The target is a bacterial pleckstrin homology domain-containing protein.

Target sequence: MAKLEQTLSGDFDSILRRIEDGILNGSLSASLEDSSDFHGETARCSVRVFERYSYIGKNRVSMNLTLFQNNETIKLTAITSGGSQAVFFKINTWGEEAFLDKLRELI

Starting nanobody, numbered sequentially along the chain: QVQLAESGGGLVQPGGSLRLSCSASGGSFILHEMGWYRQAPGKQRELVASIKAGPSGRTNYADSVKGRFTISRDNVEKRVYLEMNNLKPEDTAVYYCNAKRSSDQYWGQGTQVTVSS

Folding the sequences together gives this model.
Amino acid sequence: MAKLEQTLSGDFDSILRRIEDGILNGSLSASLEDSSDFHGETARCSVRVFERYSYIGKNRVSMNLTLFQNNETIKLTAITSGGSQAVFFKINTWGEEAFLDKLRELI
Amino acid sequence: QVQLAESGGGLVQPGGSLRLSCSASGGSFILHEMGWYRQAPGKQRELVASIKAGPSGRTNYADSVKGRFTISRDNVEKRVYLEMNNLKPEDTAVYYCNAKRSSDQYWGQGTQVTVSS
Repeated sequence: MAKLEQTLSGDFDSILRRIEDGILNGSLSASLEDSSDFHGETARCSVRVFERYSYIGKNRVSMNLTLFQNNETIKLTAITSGGSQAVFFKINTWGEEAFLDKLRELI
Repeated sequence: QVQLAESGGGLVQPGGSLRLSCSASGGSFILHEMGWYRQAPGKQRELVASIKAGPSGRTNYADSVKGRFTISRDNVEKRVYLEMNNLKPEDTAVYYCNAKRSSDQYWGQGTQVTVSS
């Protein structure tokens, strides 16, 4: 597994849309597997589970994206997971890191 | 705002085939999970097939249609299809196109499919 965490500024909806568009238009194997949204009085949280195929790893890699805003502060957490042998070894992190590199381009 | 329009329904004999089409207009088609639902008289609307958002979204099918129906999407033309083969009288229903994103959900007006001798 690989992880990216970052504090962002700007418009929550614009950031989320840019991420969704970039991931789903950036790979022919991409999909949005599931999502949730929560709204409170001073906070909101959006969860997106993306997947795409890693040709080099010959597996699908998932990204769990969480975008959380409390007042003006936006926090992003992205965790990628994949590989058929992840239980025994962490030997195929290329697809997981590459997926995070794509996200880094969008934020 | 997504607007959906179905076409391709009709009358067909048992064992026959139909292809339903749904055109979408409005924002961000690729971000929506697309689906086909059906409703027979006196019954609740039920999921027939769905396809996750994106260019390579996973498909899901009701058990009653697995192996006979195929859902697909064209993200360029903003269409979703339902290829229906080996149709049976119990497939008779109004078929509805559906689009979902987050908590937003949109429906078409429906197209009638009738399977009868």

All structures and outcomes described here are computed, not measured in an experiment.

## Trial 1: S56->H/R58->K

In the nanobody's CDR2, S56 rests against target S29 and shares a backbone hydrogen bond with A30. Binder R58 forms salt bridges with target E33 and E51, near the like-charged R60.

The variant is a far poorer predicted binder, with no reliable placement on the target. Lysine keeps the charge but may not span two carboxylates as arginine can, and histidine may crowd the target loop. The starting design remains the parent sequence.

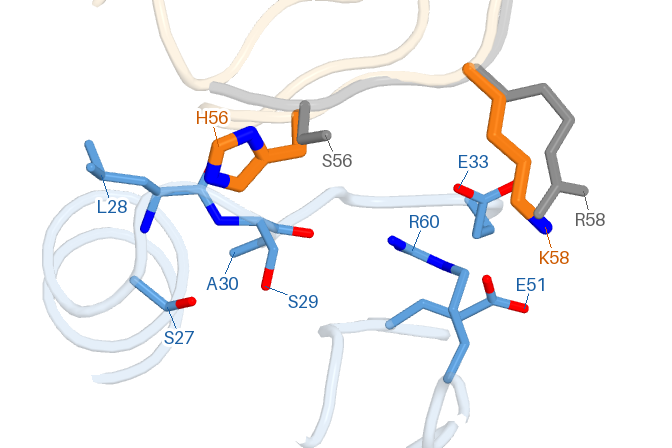
S56->H/R58->K overlaid on the parent's pose near target S29, A30, E33 and E51, with old side chains gray, new ones orange and target residues blue. Only one of the repeated predictions is pictured each time, with dashes for its possible hydrogen bonds; the text counts only contacts that most of the models share.

## Trial 2: L31->R/K52->V

Binder L31, in CDR1, lies against R17 and E20 on a target helix. Binder K52, in CDR2, leans on target E33 and hydrogen-bonds to its backbone.

The calculation strongly disfavors the pair and finds no dependable binding mode. Valine has no side-chain hydrogen-bond donor, and the new arginine could be repelled by target R17.

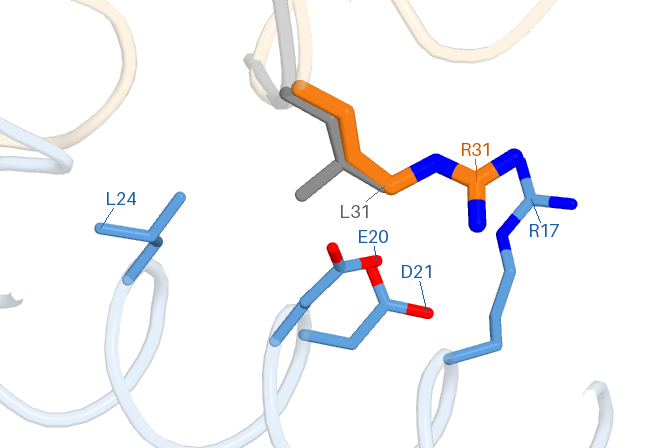
L31->R overlaid on the parent's pose, beside target R17, E20, D21 and L24.

## Trial 3: L31->Y/G57->V/S102->R

Alongside L31 on the helix, this trial changes binder G57, which grazes target A30 and S31, and CDR3's S102, which hydrogen-bonds to target D37 and R48.

The predicted effect is strongly negative, and the pose becomes uncertain. All three replacements add bulk, and arginine may suit a site next to target R48 poorly despite the nearby D37.

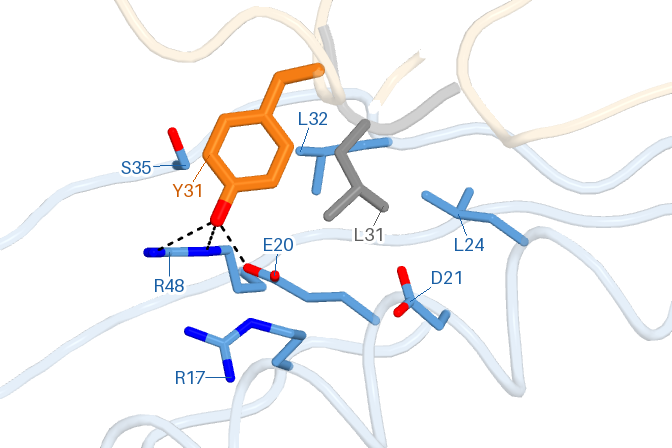
L31->Y with target R17, E20, D21, L24 and L32.

## Trial 4: I30->A/K52->S

Binder I30 only brushes target L24 and N25, while K52 reaches the backbone of target E33.

Shortening both is expected to hurt badly, and no convincing complex emerges. Like valine, serine probably cannot reproduce the long reach of lysine, although neither trial tests position 52 alone.

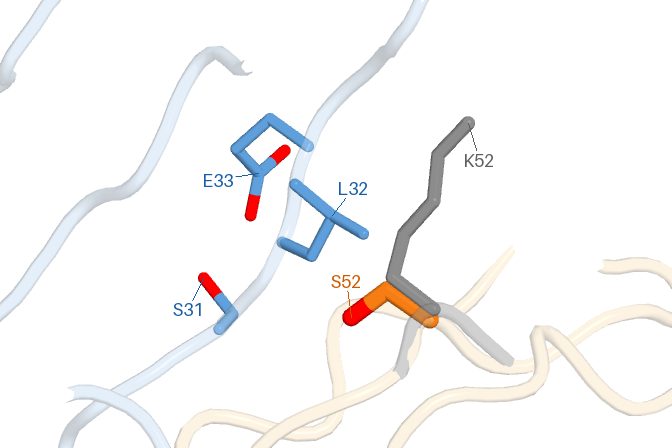
K52->S overlaid on the parent's pose, next to target S31, L32 and E33.

## Trial 5: L31->P/R101->Y

Binder L31 contacts target R17 and E20. In CDR3, R101 forms a salt bridge with that same E20 but also sits near the positive target R48.

This variant is strongly disfavored by the calculation, which cannot place it with confidence. Proline restricts the backbone and may distort CDR1. Tyrosine gives up both an attraction and a repulsion, so its own contribution is unclear.

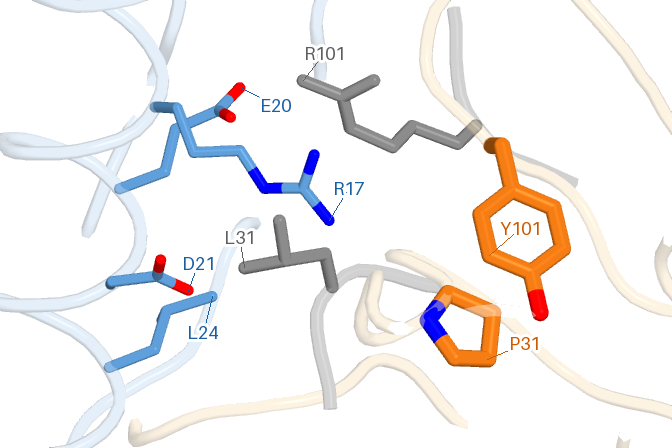
L31->P/R101->Y overlaid on the parent's pose, with target R17, E20, D21 and L24.

## Trial 6: S56->T/R58->N

Binder S56 again starts beside target S29 and A30, and R58 between the acidic E33 and E51.

The result is a much poorer predicted binder without a settled pose. Neutral asparagine cannot make either salt bridge, and branched threonine may fit the loop less easily than serine.

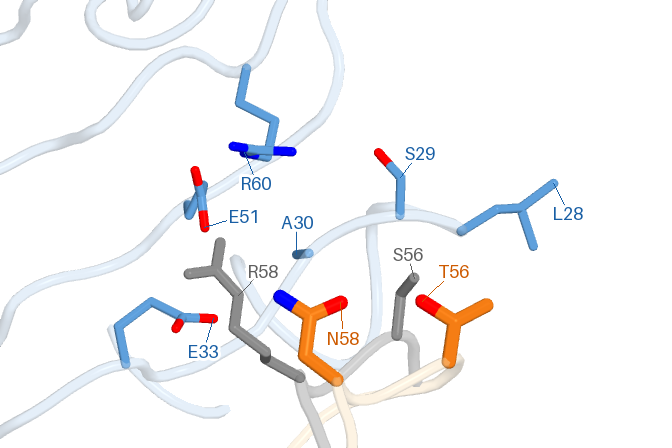
S56->T/R58->N near target S29, A30, E33, E51 and R60.

## Trial 7: L31->K/G54->V

Binder L31 sits on target R17 and E20, and G54, in CDR2, lightly touches target L24, A30 and S31.

The calculation weighs heavily against these replacements and gives no trustworthy pose. Lysine brings positive charge near target R17. Glycine's light contact need not mean spare room, since it may permit a close approach or a turn that valine cannot.

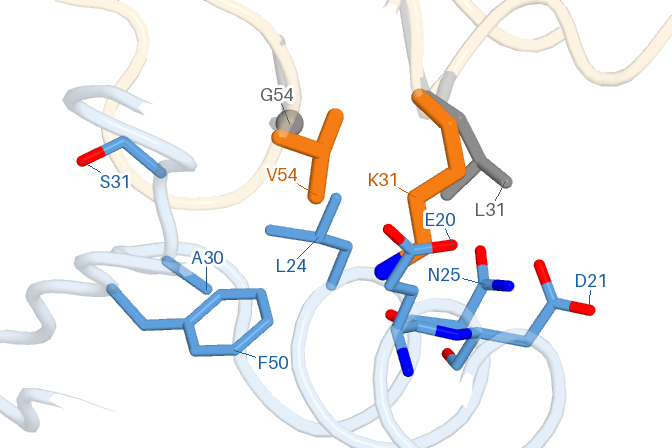
L31->K/G54->V overlaid on the parent's pose, near target E20, L24, A30 and S31.

## Trial 8: I30->L/G57->S

Both original residues make only glancing contacts, binder I30 with target L24 and N25, and G57 with target A30 and S31.

The predicted effect is negative, though less severe than in the earlier trials. The pose is again uncertain, and the original contacts do not explain the loss.

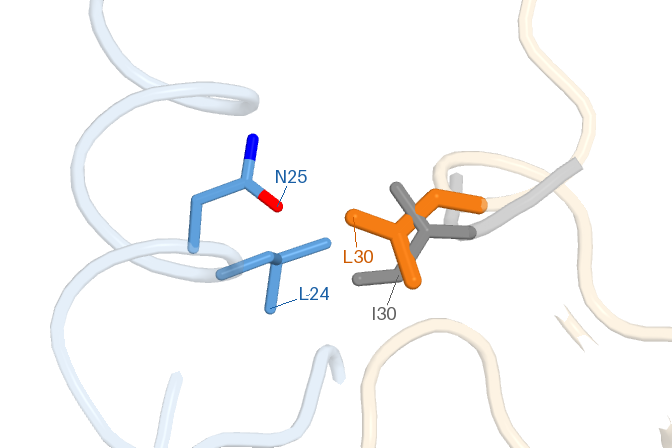
I30->L beside target L24 and N25.

## Trial 9: S28->L/A53->L

In CDR1, binder S28 hydrogen-bonds to target R17. Binder A53 nestles against L32 on a target strand, and their backbones share a hydrogen bond.

The two leucines are expected to hurt considerably, leaving no credible docked structure. One removes a polar partner for R17, and the other may push the paired backbones apart.

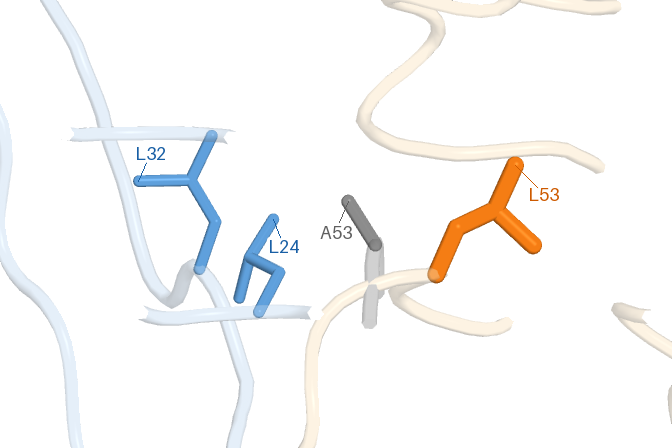
A53->L overlaid on the parent's pose, with target L24 and L32.

## Trial 10: K52->N/P55->Y

Binder K52 engages target E33, while P55, in CDR2, sits against the nonpolar target residues L24, L28 and A30.

Predicted binding falls sharply, and the nanobody has no well-defined position. Asparagine is shorter than lysine and uncharged, and a tyrosine ring may be too large for the space that proline occupies.

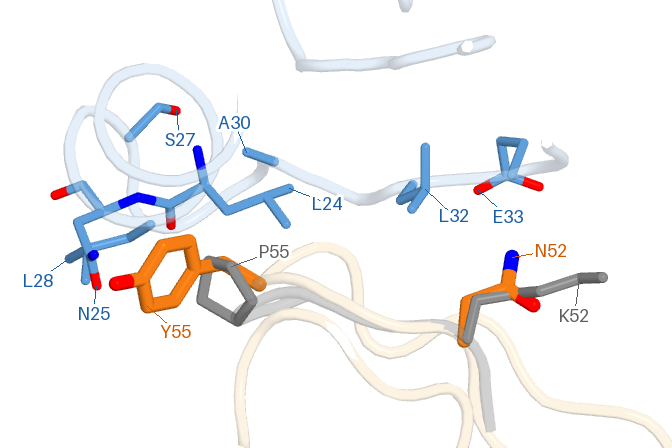
K52->N/P55->Y overlaid on the parent's pose, near target L24, L28, A30 and E33.

## Trial 11: P55->I/S56->W

These neighboring binder residues cover target L24 and the loop from L28 to A30, with S56 supplying the backbone hydrogen bond to A30.

The variant is a far poorer predicted binder, and its placement is unresolved. Hydrophobic side chains might seem to suit the leucines, but their bulk probably keeps CDR2 from approaching the target backbone.

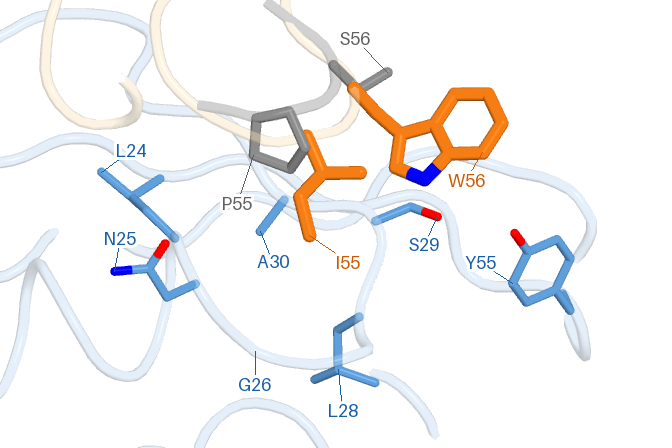
P55->I/S56->W with target L24, L28, S29 and A30.

## Trial 12: I30->L/L31->K/G54->A

Binder I30 and G54 both skim target L24, and L31 rests on target R17 and E20.

Together the replacements have a large negative predicted effect and yield no reliable complex. As in trial 7, lysine at 31 accompanies the loss of G54, so the two possible causes remain entangled.

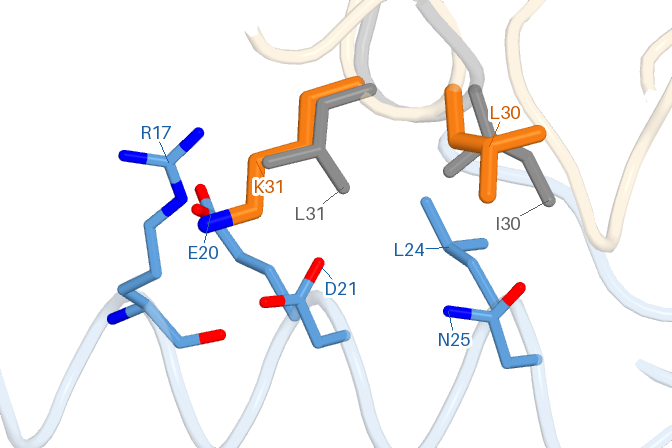
I30->L/L31->K overlaid on the parent's pose, along target R17, E20, L24 and N25.

## Trial 13: L31->E/S56->A/G57->L

Binder L31 contacts the helix at R17 and E20, S56 meets target S29 and A30, and G57 just reaches target A30 and S31.

The calculation disfavors this set by a wide margin, and the pose is doubtful. Glutamate could pair with target R17 but may be repelled by E20 and D21. Leucine at 57 also puts a greasy group near polar surface.

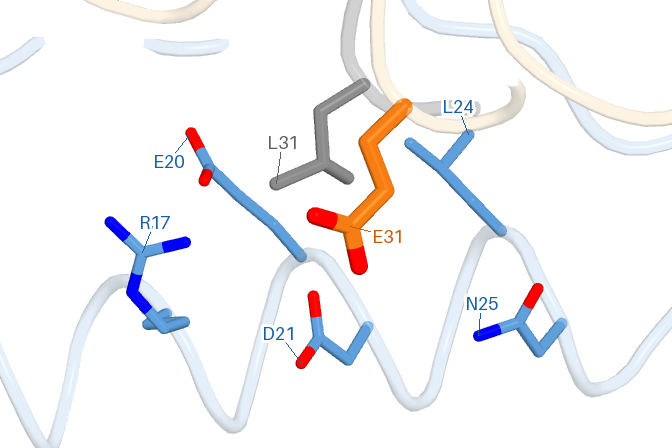
L31->E beside target R17, E20, D21 and L24.

## Trial 14: P55->G/R101->Y

In the parent sequence, still the starting design, P55 lies on target L24, L28 and A30. Binder R101 pairs with target E20 close to R48.

This variant is a better predicted binder and becomes the parent sequence. G55 makes a backbone hydrogen bond with target A30, plausibly helped by glycine's flexibility and the amide hydrogen that proline lacks. Y101 lies against target E20 and hydrogen-bonds to both E20 and R48, serving opposite charges without repelling either.

Tyrosine also appeared in trial 5, which suggests that L31->P was the problem there or that Y101 needs G55. Neither replacement is tested alone.

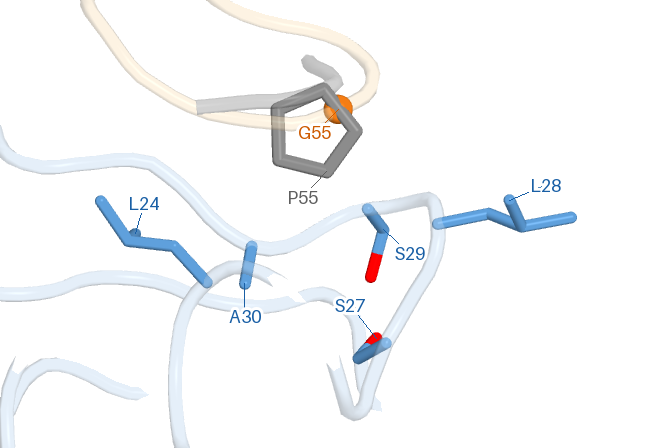
P55->G near target L24, L28, S29 and A30.

## Trial 15: L31->T/G57->D

In the new parent sequence, L31 still contacts target R17 and E20, and G57 grazes only target S31.

The pair is expected to help, and both replacements are carried forward. T31 keeps the contact with target E20, while D57 just reaches target R60. Small, neutral threonine may suit the mixed charges of the helix. Aspartate offers R60 a complementary charge that valine, serine and leucine could not, although those were tried in a different parent sequence.

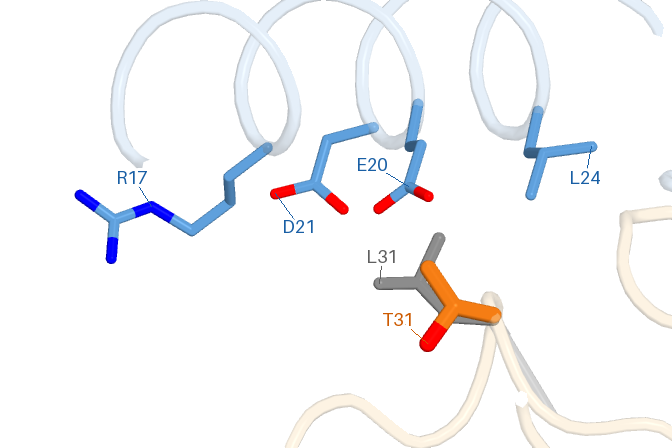
L31->T with target R17, E20, D21 and L24.

## Trial 16: S28->N/S56->G/Q105->N

By now binder S28 only brushes target D21, and S56 lightly touches target L28, A30 and S31. Q105, in CDR3, has no persistent target contact.

The calculation favors this variant, and all three replacements are kept. N28 rests against target R17 and hydrogen-bonds to D21, probably because its amide reaches farther than serine's hydroxyl while staying polar. Neither G56 nor N105 contacts the target consistently, so contacts do not explain any part they play.

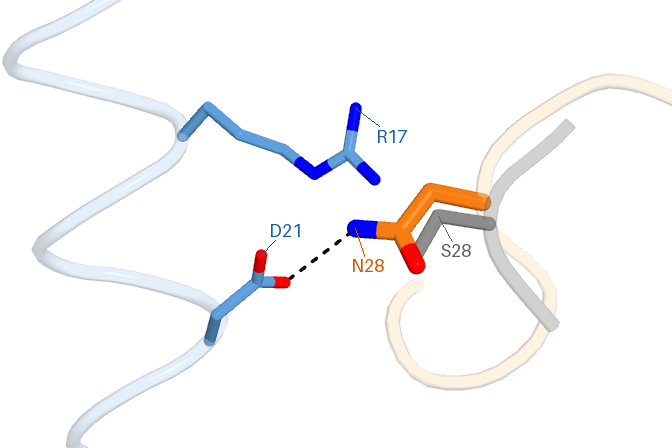
S28->N beside target R17 and D21.

## What the predictions favor

The variant from trial 16 is the best overall, a far better predicted binder than the start, with a confidently modelled interface.

Final sequence: QVQLAESGGGLVQPGGSLRLSCSASGGNFITHEMGWYRQAPGKQRELVASIKAGGGDRTNYADSVKGRFTISRDNVEKRVYLEMNNLKPEDTAVYYCNAKYSSDNYWGQGTQVTVSS

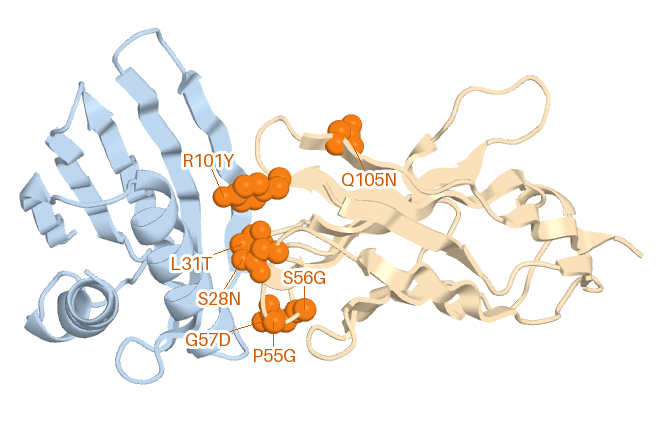
The final complex, with the target pale blue, the binder pale orange and side chains that differ from the start as orange spheres.

Along the target helix, the predictions favor modest, uncharged CDR1 residues. Binder N28 meets R17 and D21, T31 lies on E20, and I30 provides nonpolar contact with L24.

At the target loop and strand, they favor a compact CDR2, with A53 and G55 hydrogen-bonding through their backbones to L32 and A30. Binder K52 reaches the backbone of target E33, and R58 bridges E33 and E51. In the final model D57 forms a salt bridge with target R60, which may offset the like charge of R58 nearby.

In CDR3, the favored residues are neutral hydrogen-bonding ones. Y101 links target E20 and R48 and also lies against L32, while the small S102 bonds to target S35 and D37.

The predictions argue against bulk at binder positions 53 to 56, charged residues, tyrosine or proline at 31, and giving up K52 or R58. Because every trial combines replacements, these preferences are inferences from groups of changes.